The nanobody in this walk-through covers a mostly β-strand surface of a PilZ domain-containing protein from Sphingobium, where aromatic and aliphatic side chains lie among charged ones. All structures and binding outcomes here come from computational prediction, not experiment.

Target: MTQEAPRIAPDMPRQRRETARDLVDFPTSIERGDTRLDVRLIDVSARGFHARCSDARFVRGEAVSVWLPQCGLVQARVMWGLRGCFGAQFMVPIDARTYPDILATLRGPAPANKAQGALPD

Starting nanobody: QVQLQESGGGLVQAGGSLRLSCAASGITSDDYFWAWYRQTPGKQRERIAIIFPGGYTEYVDSVKGRFTISRDDAKNTMYLQMNSLIPEDTAVYYCNLIVFGDDYLEQFWGRGTQVTVSS

Predicted complex (target, then binder):
């Protein structure tokens, strides 16, 4: 029997995440080394994103690249992981002037004509 | 300190329904999500449902379509509506709160509530 919860949370003030995290539901892919994994973005900001990933596991510190519309592959570092989901920060924050256009694409209707196969749901 | 209290477990006949609740106190952040786990004797604890801050939900196949996870942020409470219960759903159900920040993640667990489904 273990009632252990990791007691890593410090009492010190935490740097608050910007409250401008934008909810999305966008299927895309992640590259980790030579491996490509399908994921689904669940929220995004100019500084990072959270994503669902089936049973794949990600650990803090891993370098990954996420495909974003208009940007292509964007480098990020995993900040935390659970089975089936993770959070990451972009190596370079998305430019504040560009971010709204990217967000609009992530939230927009599905592209009118996807000639190649669609990502899984 | 964060504390979690499950309620709503008990004995129910197959085909019946139960609603589990998990109330949290001591939350000081808006950045968290919830999950339900269950465990039967001799088996590993299994995550059966998760709900993210935006309300997106995910379920394991064995409960999909029968169970519904939800959250009420004003009351700091998570629910699990369990319909069409079968004996295989018999387990201890655990509430899980996952608080996250820019560079950390912290999990809290309830003590569990027993659900028993009789045939």
């Amino acid at each position: 029997m273990t009632q252990e919860a990791p007691r890593i949370a410090p009492d010190m003030p935490r740097q608050r995440r910007e409250t401008a995290r934008d909810l999305v539901d966008f299927p895309t892919s992640i590259e980790r080394g030579d491996t490509r994994l399908d994921v689904r973005l669940i929220d995004v900001s100019a500084r990072g994103f959270h994503a669902r990933c089936s049973d794949a596991r990600f650990v803090r510190g891993e370098a990954v690249s996420v495909w974003l519309p208009q940007c292509g592959l964007v480098q990020a570092r995993v900040m935390w992981g659970l089975r089936g989901c993770f959070g990451a920060q972009f190596m370079v924050p998305i430019d504040a002037r560009t971010y709204p256009d990217i967000l609009a694409t992530l939230r927009g209707p599905a592209p009118a004509n996807k000639a190649q196969g669609a990502l899984p749901d | 300190q964060v504390q979690l209290q499950e309620s709503g477990g008990g004995l129910v006949q197959a085909g019946g329904s139960l609603r589990l609740s998990c109330a949290a106190s001591g939350i000081t952040s808006d950045d968290y999500f919830w999950a339900w786990y269950r465990q039967t004797p001799g088996k590993q604890r299994e995550r059966i449902a998760i709900i993210f801050p935006g309300g997106y939900t995910e379920y394991v196949d064995s409960v999909k379509g029968r169970f519904t996870i939800s959250r009420d942020d004003a009351k700091n409470t998570m629910y699990l509506q369990m319909n069409s219960l079968i004996p295989e759903d018999t387990a201890v159900y655990y509430c899980n709160l996952i608080v996250f920040g820019d560079d950390y993640l912290e999990q809290f667990w309830g003590r569990g509530t027993q659900v028993t489904v009789s045939s």

Numbering is sequential along each chain rather than by an antibody scheme. Mutated residues are the binder's, and their contact partners are the target's. Each variant is compared with the parent sequence, the best design so far.

## Variant 1: Asp30Pro and Glu58Thr

Asp30 in CDR1 has no steady contact, while Glu58 in CDR2 forms a salt bridge with Arg52. Under these mutations, predicted binding is essentially unaffected, so the parent sequence stays. Pro30 grazes Arg16 and Thr58 loses the bridge, which suggests the bridge is dispensable.

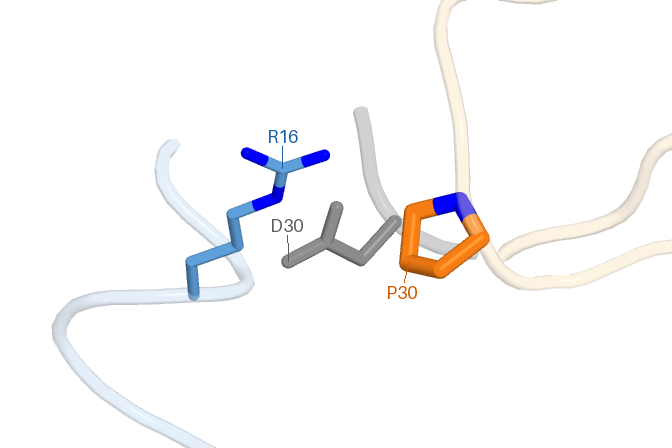
Asp30Pro near Arg16, with the old side chain gray, the new one orange and target residues blue. Throughout, dashed lines are the polar contacts of just the one model drawn; the text goes by what most predictions agree on, which may be fewer bonds.

## Variant 2: Phe52Ile

Phe52 in CDR2 rests against Ile42 and Cys85. Set against the parent sequence, this variant has inferior predicted binding and is dropped. No reliable binding pose emerges. Isoleucine is also hydrophobic, so the patch may need a ring's reach and flat face.

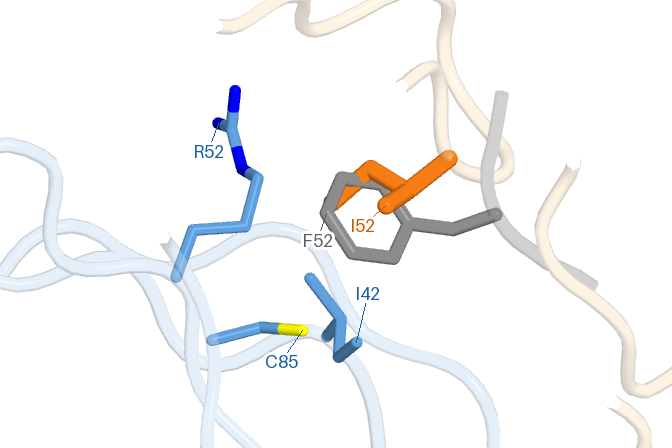
Phe52Ile with the target's Ile42, Arg52 and Cys85.

## Variant 3: Phe52Tyr and Phe100Leu

Phe52 touches Ile42 and Cys85, and Phe100 in CDR3 touches His50 and Trp80. Together the mutations raise predicted affinity, and both are carried forward. Tyr52 keeps its partners and adds the target's Arg52, while Leu100 preserves the old contacts. The added packing may help, but neither mutation can be credited alone.

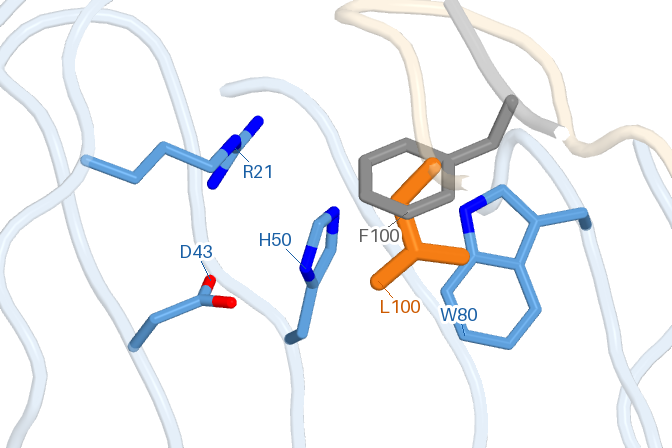
Phe100Leu with the target's Arg21, Asp43, His50 and Trp80.

## Variant 4: Asp31Pro and Tyr56Leu

Asp31 in CDR1 sits near the like-charged Asp43. Tyr56 in CDR2 lies against Arg52 and hydrogen-bonds to the Leu119 backbone. This pair lowers predicted affinity and is discarded. Pro31 meets Arg21, Leu56 touches Asp25 instead of its former partners, and the binder's Tyr52 loses Cys85. Weakened CDR2 packing is plausible, though proline could also be responsible.

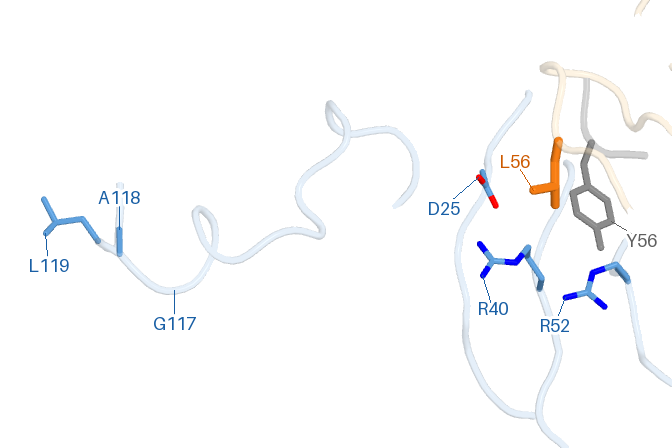
Tyr56Leu with the target's Asp25, Arg52 and Leu119.

## Variant 5: Pro53Arg

Pro53 in CDR2 contacts Leu23. Under Pro53Arg, predicted binding is better, and this becomes the parent sequence. Arg53 retains Leu23 while adding a salt bridge to Asp43 and a hydrogen bond to the Arg21 backbone. Arginine probably suits this spot because its hydrocarbon stem can pack while its charged tip reaches polar partners.

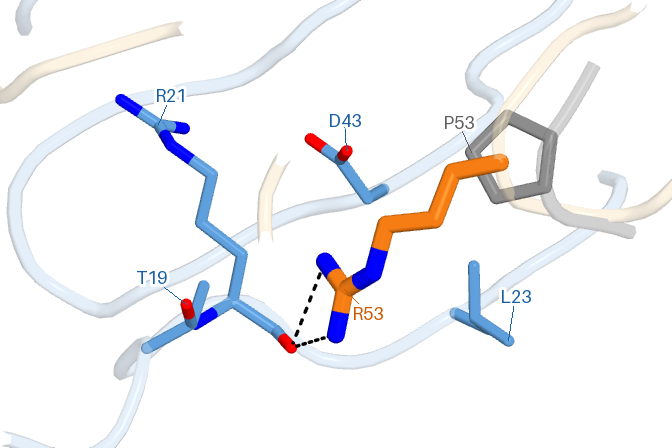
Pro53Arg with the target's Arg21, Leu23 and Asp43.

## Variant 6: Tyr52Asn and Leu100Phe

Tyr52 lies against Ile42, Arg52 and Cys85, and Leu100 against His50 and Trp80. The variant's predicted binding proves far inferior, and it is dropped. It has no dependable pose. Since the starting design accommodates Phe100, the missing ring at position 52 is the likelier cause.

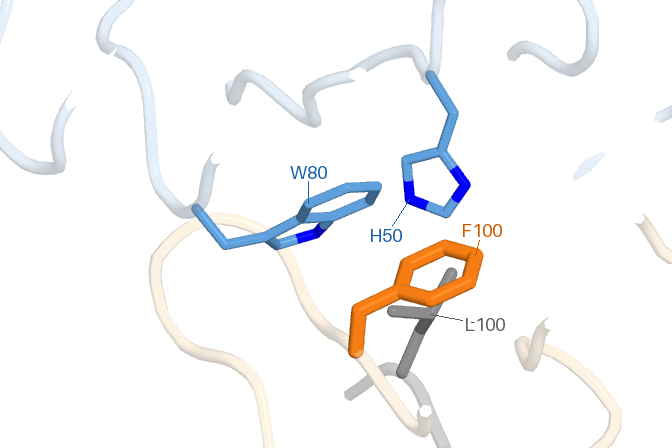
Leu100Phe, laid onto the parent sequence's pose, with the target's His50 and Trp80.

## Variant 7: Phe33Leu and Asp102His

Phe33 in CDR1 contacts Trp80, Leu82 and Cys85, while the backbone of Asp102 in CDR3 hydrogen-bonds to Gln89. Relative to the parent sequence, the pair lowers predicted affinity and is not kept. Leu33 only brushes Leu82 and Cys85. In a shifted pose, His102 meets Thr19, Arg21, Arg47 and Gly48 and hydrogen-bonds to Ser45. Lost hydrophobic packing may outweigh these additions, or histidine itself may fit poorly.

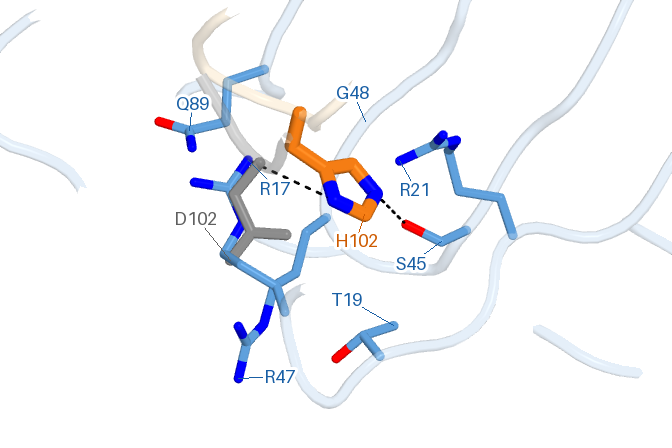
Asp102His, with the old binder laid onto the new pose, near the target's Thr19, Arg21, Ser45 and Arg47.

## Variant 8: Asp103Gln

Asp103 in CDR3 touches Met79 and makes a backbone hydrogen bond to Arg60. This mutation leaves predicted affinity about unchanged, so Asp103 stays. Gln103 keeps both contacts, neither of which should require a negative charge.

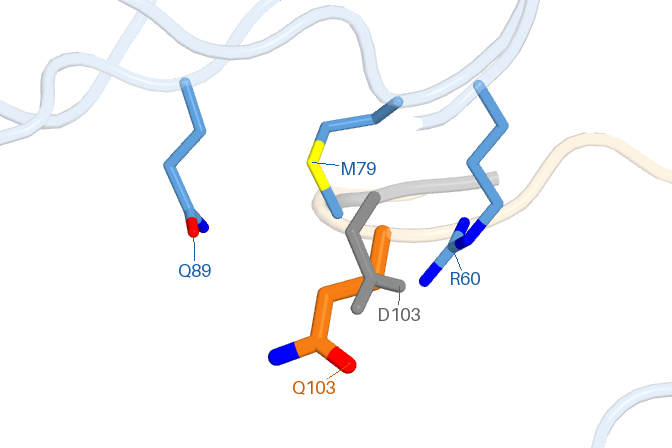
Asp103Gln, with the old binder laid onto the new pose, near the target's Arg60, Met79 and Gln89.

## Variant 9: Asp31Gly

Asp31 still sits close to the negative Asp43. Under Asp31Gly, predicted binding is worse, and the mutation is discarded. Gly31 makes no steady contact, and removing the apparent repulsion brings no net benefit. The contacts do not explain this, though glycine may loosen the loop.

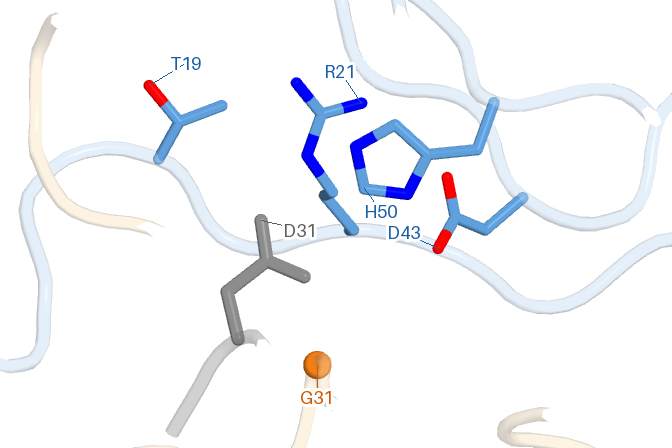
Asp31Gly with the target's Thr19, Arg21, Asp43 and His50.

## Variant 10: Tyr52Asn and Ile98Val

Tyr52 covers Ile42, Arg52 and Cys85, and Ile98 in CDR3 contacts Leu82. Against the parent sequence, predicted binding is far inferior, so neither mutation is kept. Again no credible pose forms. Val98 may contribute, but all three variants lacking a ring at position 52 share this result.

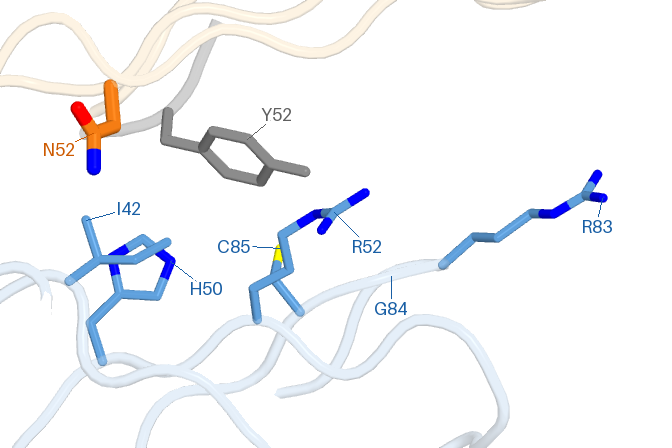
Tyr52Asn with the target's Ile42, Arg52 and Cys85.

## Variant 11: Arg53Leu and Gly55Asn

Arg53 engages Arg21, Leu23 and Asp43, whereas Gly55 in CDR2 has no steady partner. These mutations greatly lower predicted affinity and are dropped. Leu53 keeps only Leu23, and Asn55 gains nothing. Losing arginine's polar contacts probably matters, consistent with Variant 5, although replacing glycine could also strain the loop.

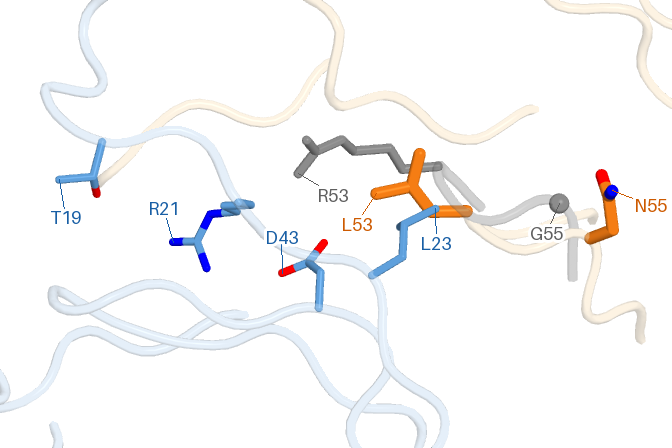
Arg53Leu and Gly55Asn with the target's Arg21, Leu23 and Asp43.

## Variant 12: Tyr104Glu

Tyr104 in CDR3 only skims Arg60 and Trp80. The mutation keeps predicted affinity about the same, and Tyr104 stays. Glu104 is equally peripheral and forms no salt bridge with Arg60, so this position probably contributes little in this pose.

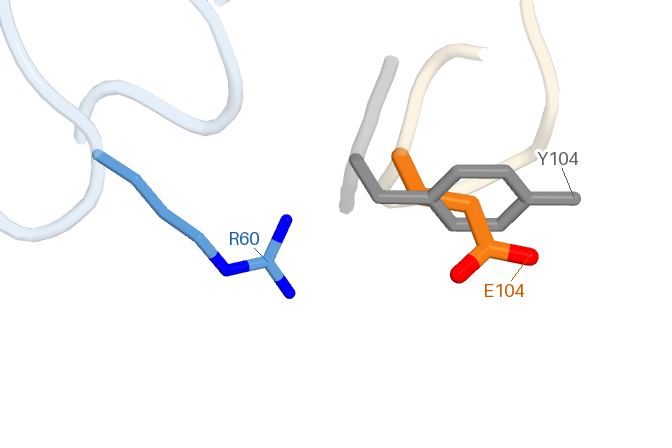
Tyr104Glu beside the target's Arg60.

## Variant 13: Leu100Tyr and Asp102Asn

Leu100 contacts His50 and Trp80, and the Asp102 backbone hydrogen-bonds to Gln89. Under these mutations, predicted binding is far better, and both enter the parent sequence.

Tyr100 packs against Arg21, Asp43, His50 and Trp80 and hydrogen-bonds to Asp43 and His50. Asn102 touches Glu18 and Arg47, with a backbone hydrogen bond to Glu18. As the pose shifts, the binder's Gly101 backbone bonds to Trp80, its Tyr104 reaches Glu18, and its Glu58 loses the salt bridge. Tyrosine offers a hydroxyl that leucine and phenylalanine lack, and neutral asparagine may suit Glu18 better than aspartate does. Their separate contributions remain unknown.

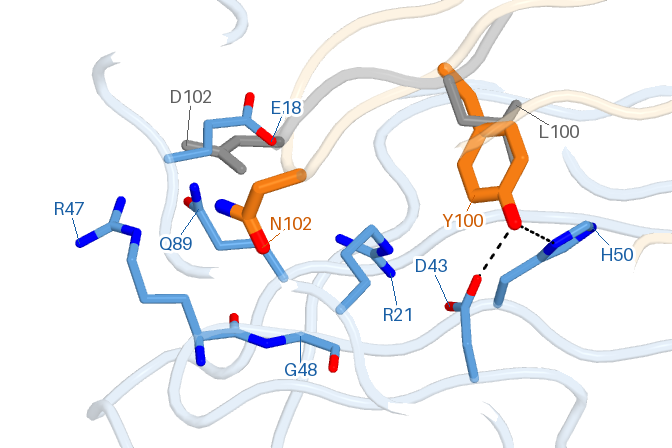
Asp102Asn and Leu100Tyr, with the old binder laid onto the new pose, near the target's Glu18, Asp43, Arg47 and His50.

## Variant 14: Ile98Met

Ile98 rests on Leu82. This variant's predicted binding is indistinguishable from that of the parent sequence, which stays. Met98 keeps the contact, suggesting either hydrophobic side chain serves. The backbone hydrogen bonds from the binder's Gly101 and Asn102 disappear without evident cost.

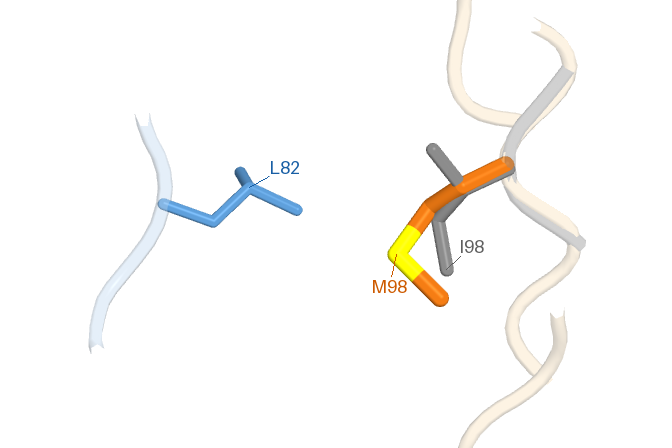
Ile98Met beside the target's Leu82.

## Variant 15: Asn102Lys

Asn102 contacts Glu18 and Arg47, bonding to Glu18 through its backbone. Asn102Lys lowers predicted affinity and is discarded. Lys102 retains only Arg47, and the binder's Tyr104 also loses Glu18. A long, positive side chain may sit badly beside arginine. The lost hydrogen bond alone is a weak explanation, since Variant 14 tolerates its absence.

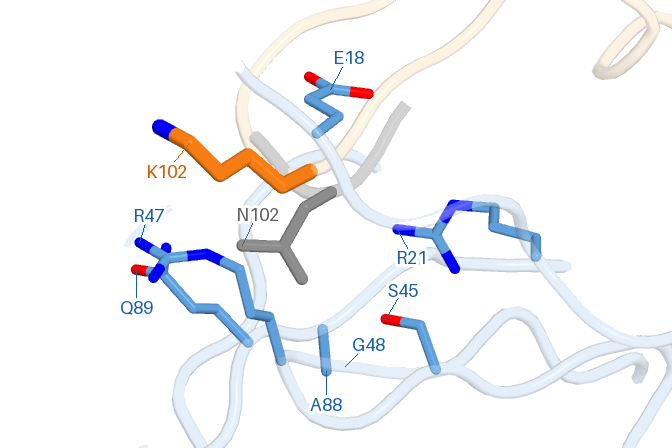
Asn102Lys with the target's Glu18, Arg21 and Arg47.

## Variant 16: Phe108Tyr

Phe108 in CDR3 just grazes Ile8. The mutation leaves predicted affinity roughly unchanged and is not kept. Tyr108 has no steady partner, as might be expected at the interface's edge. Nearby CDR3 contacts with Glu18 also lapse, suggesting they are not essential.

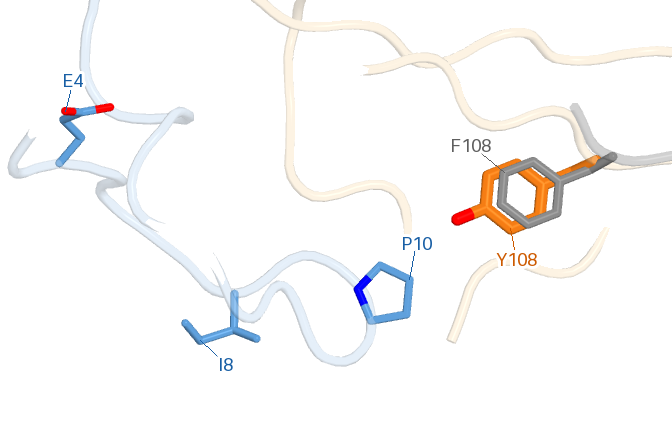
Phe108Tyr with the target's Glu4, Ile8 and Pro10.

## The resulting design

Variant 13 is the best overall, with a confidently modelled interface and far better predicted binding than the start. Its net mutations are Phe52Tyr, Pro53Arg, Phe100Tyr and Asp102Asn.

Final nanobody: QVQLQESGGGLVQAGGSLRLSCAASGITSDDYFWAWYRQTPGKQRERIAIIYRGGYTEYVDSVKGRFTISRDDAKNTMYLQMNSLIPEDTAVYYCNLIVYGNDYLEQFWGRGTQVTVSS

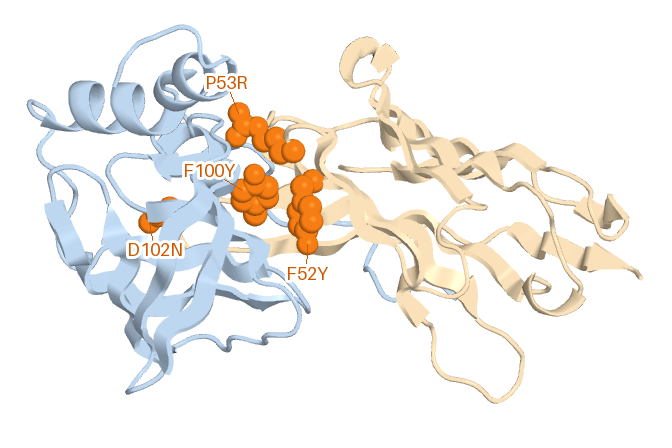
The whole final complex, with the target pale blue, the binder pale orange and the side chains that differ from the start as orange spheres.

## What this target wants

The predictions favor an aromatic ring at binder position 52 over the target's Ile42 and Cys85, and arginine at 53 to reach Asp43 and the Arg21 backbone. They also favor Tyr100, which packs against Trp80 and hydrogen-bonds to Asp43 and His50, paired with a small, neutral Asn102.

Around this core, the binder's Phe33, Ile98 and Leu105 cover the target's Leu82, and its Tyr56 lies against Arg52. Position 98 also accepts methionine. Phe33 and Tyr56 seem worth keeping, though each is tested only alongside another mutation, and Leu105 is untested. Binder positions 30, 58, 103, 104 and 108 tolerate the substitutions tried.

The predictions argue against losing the ring at 52, trading Arg53 for a purely hydrophobic residue, putting lysine at 102, or replacing Asp31 with glycine merely to remove a like-charge contact.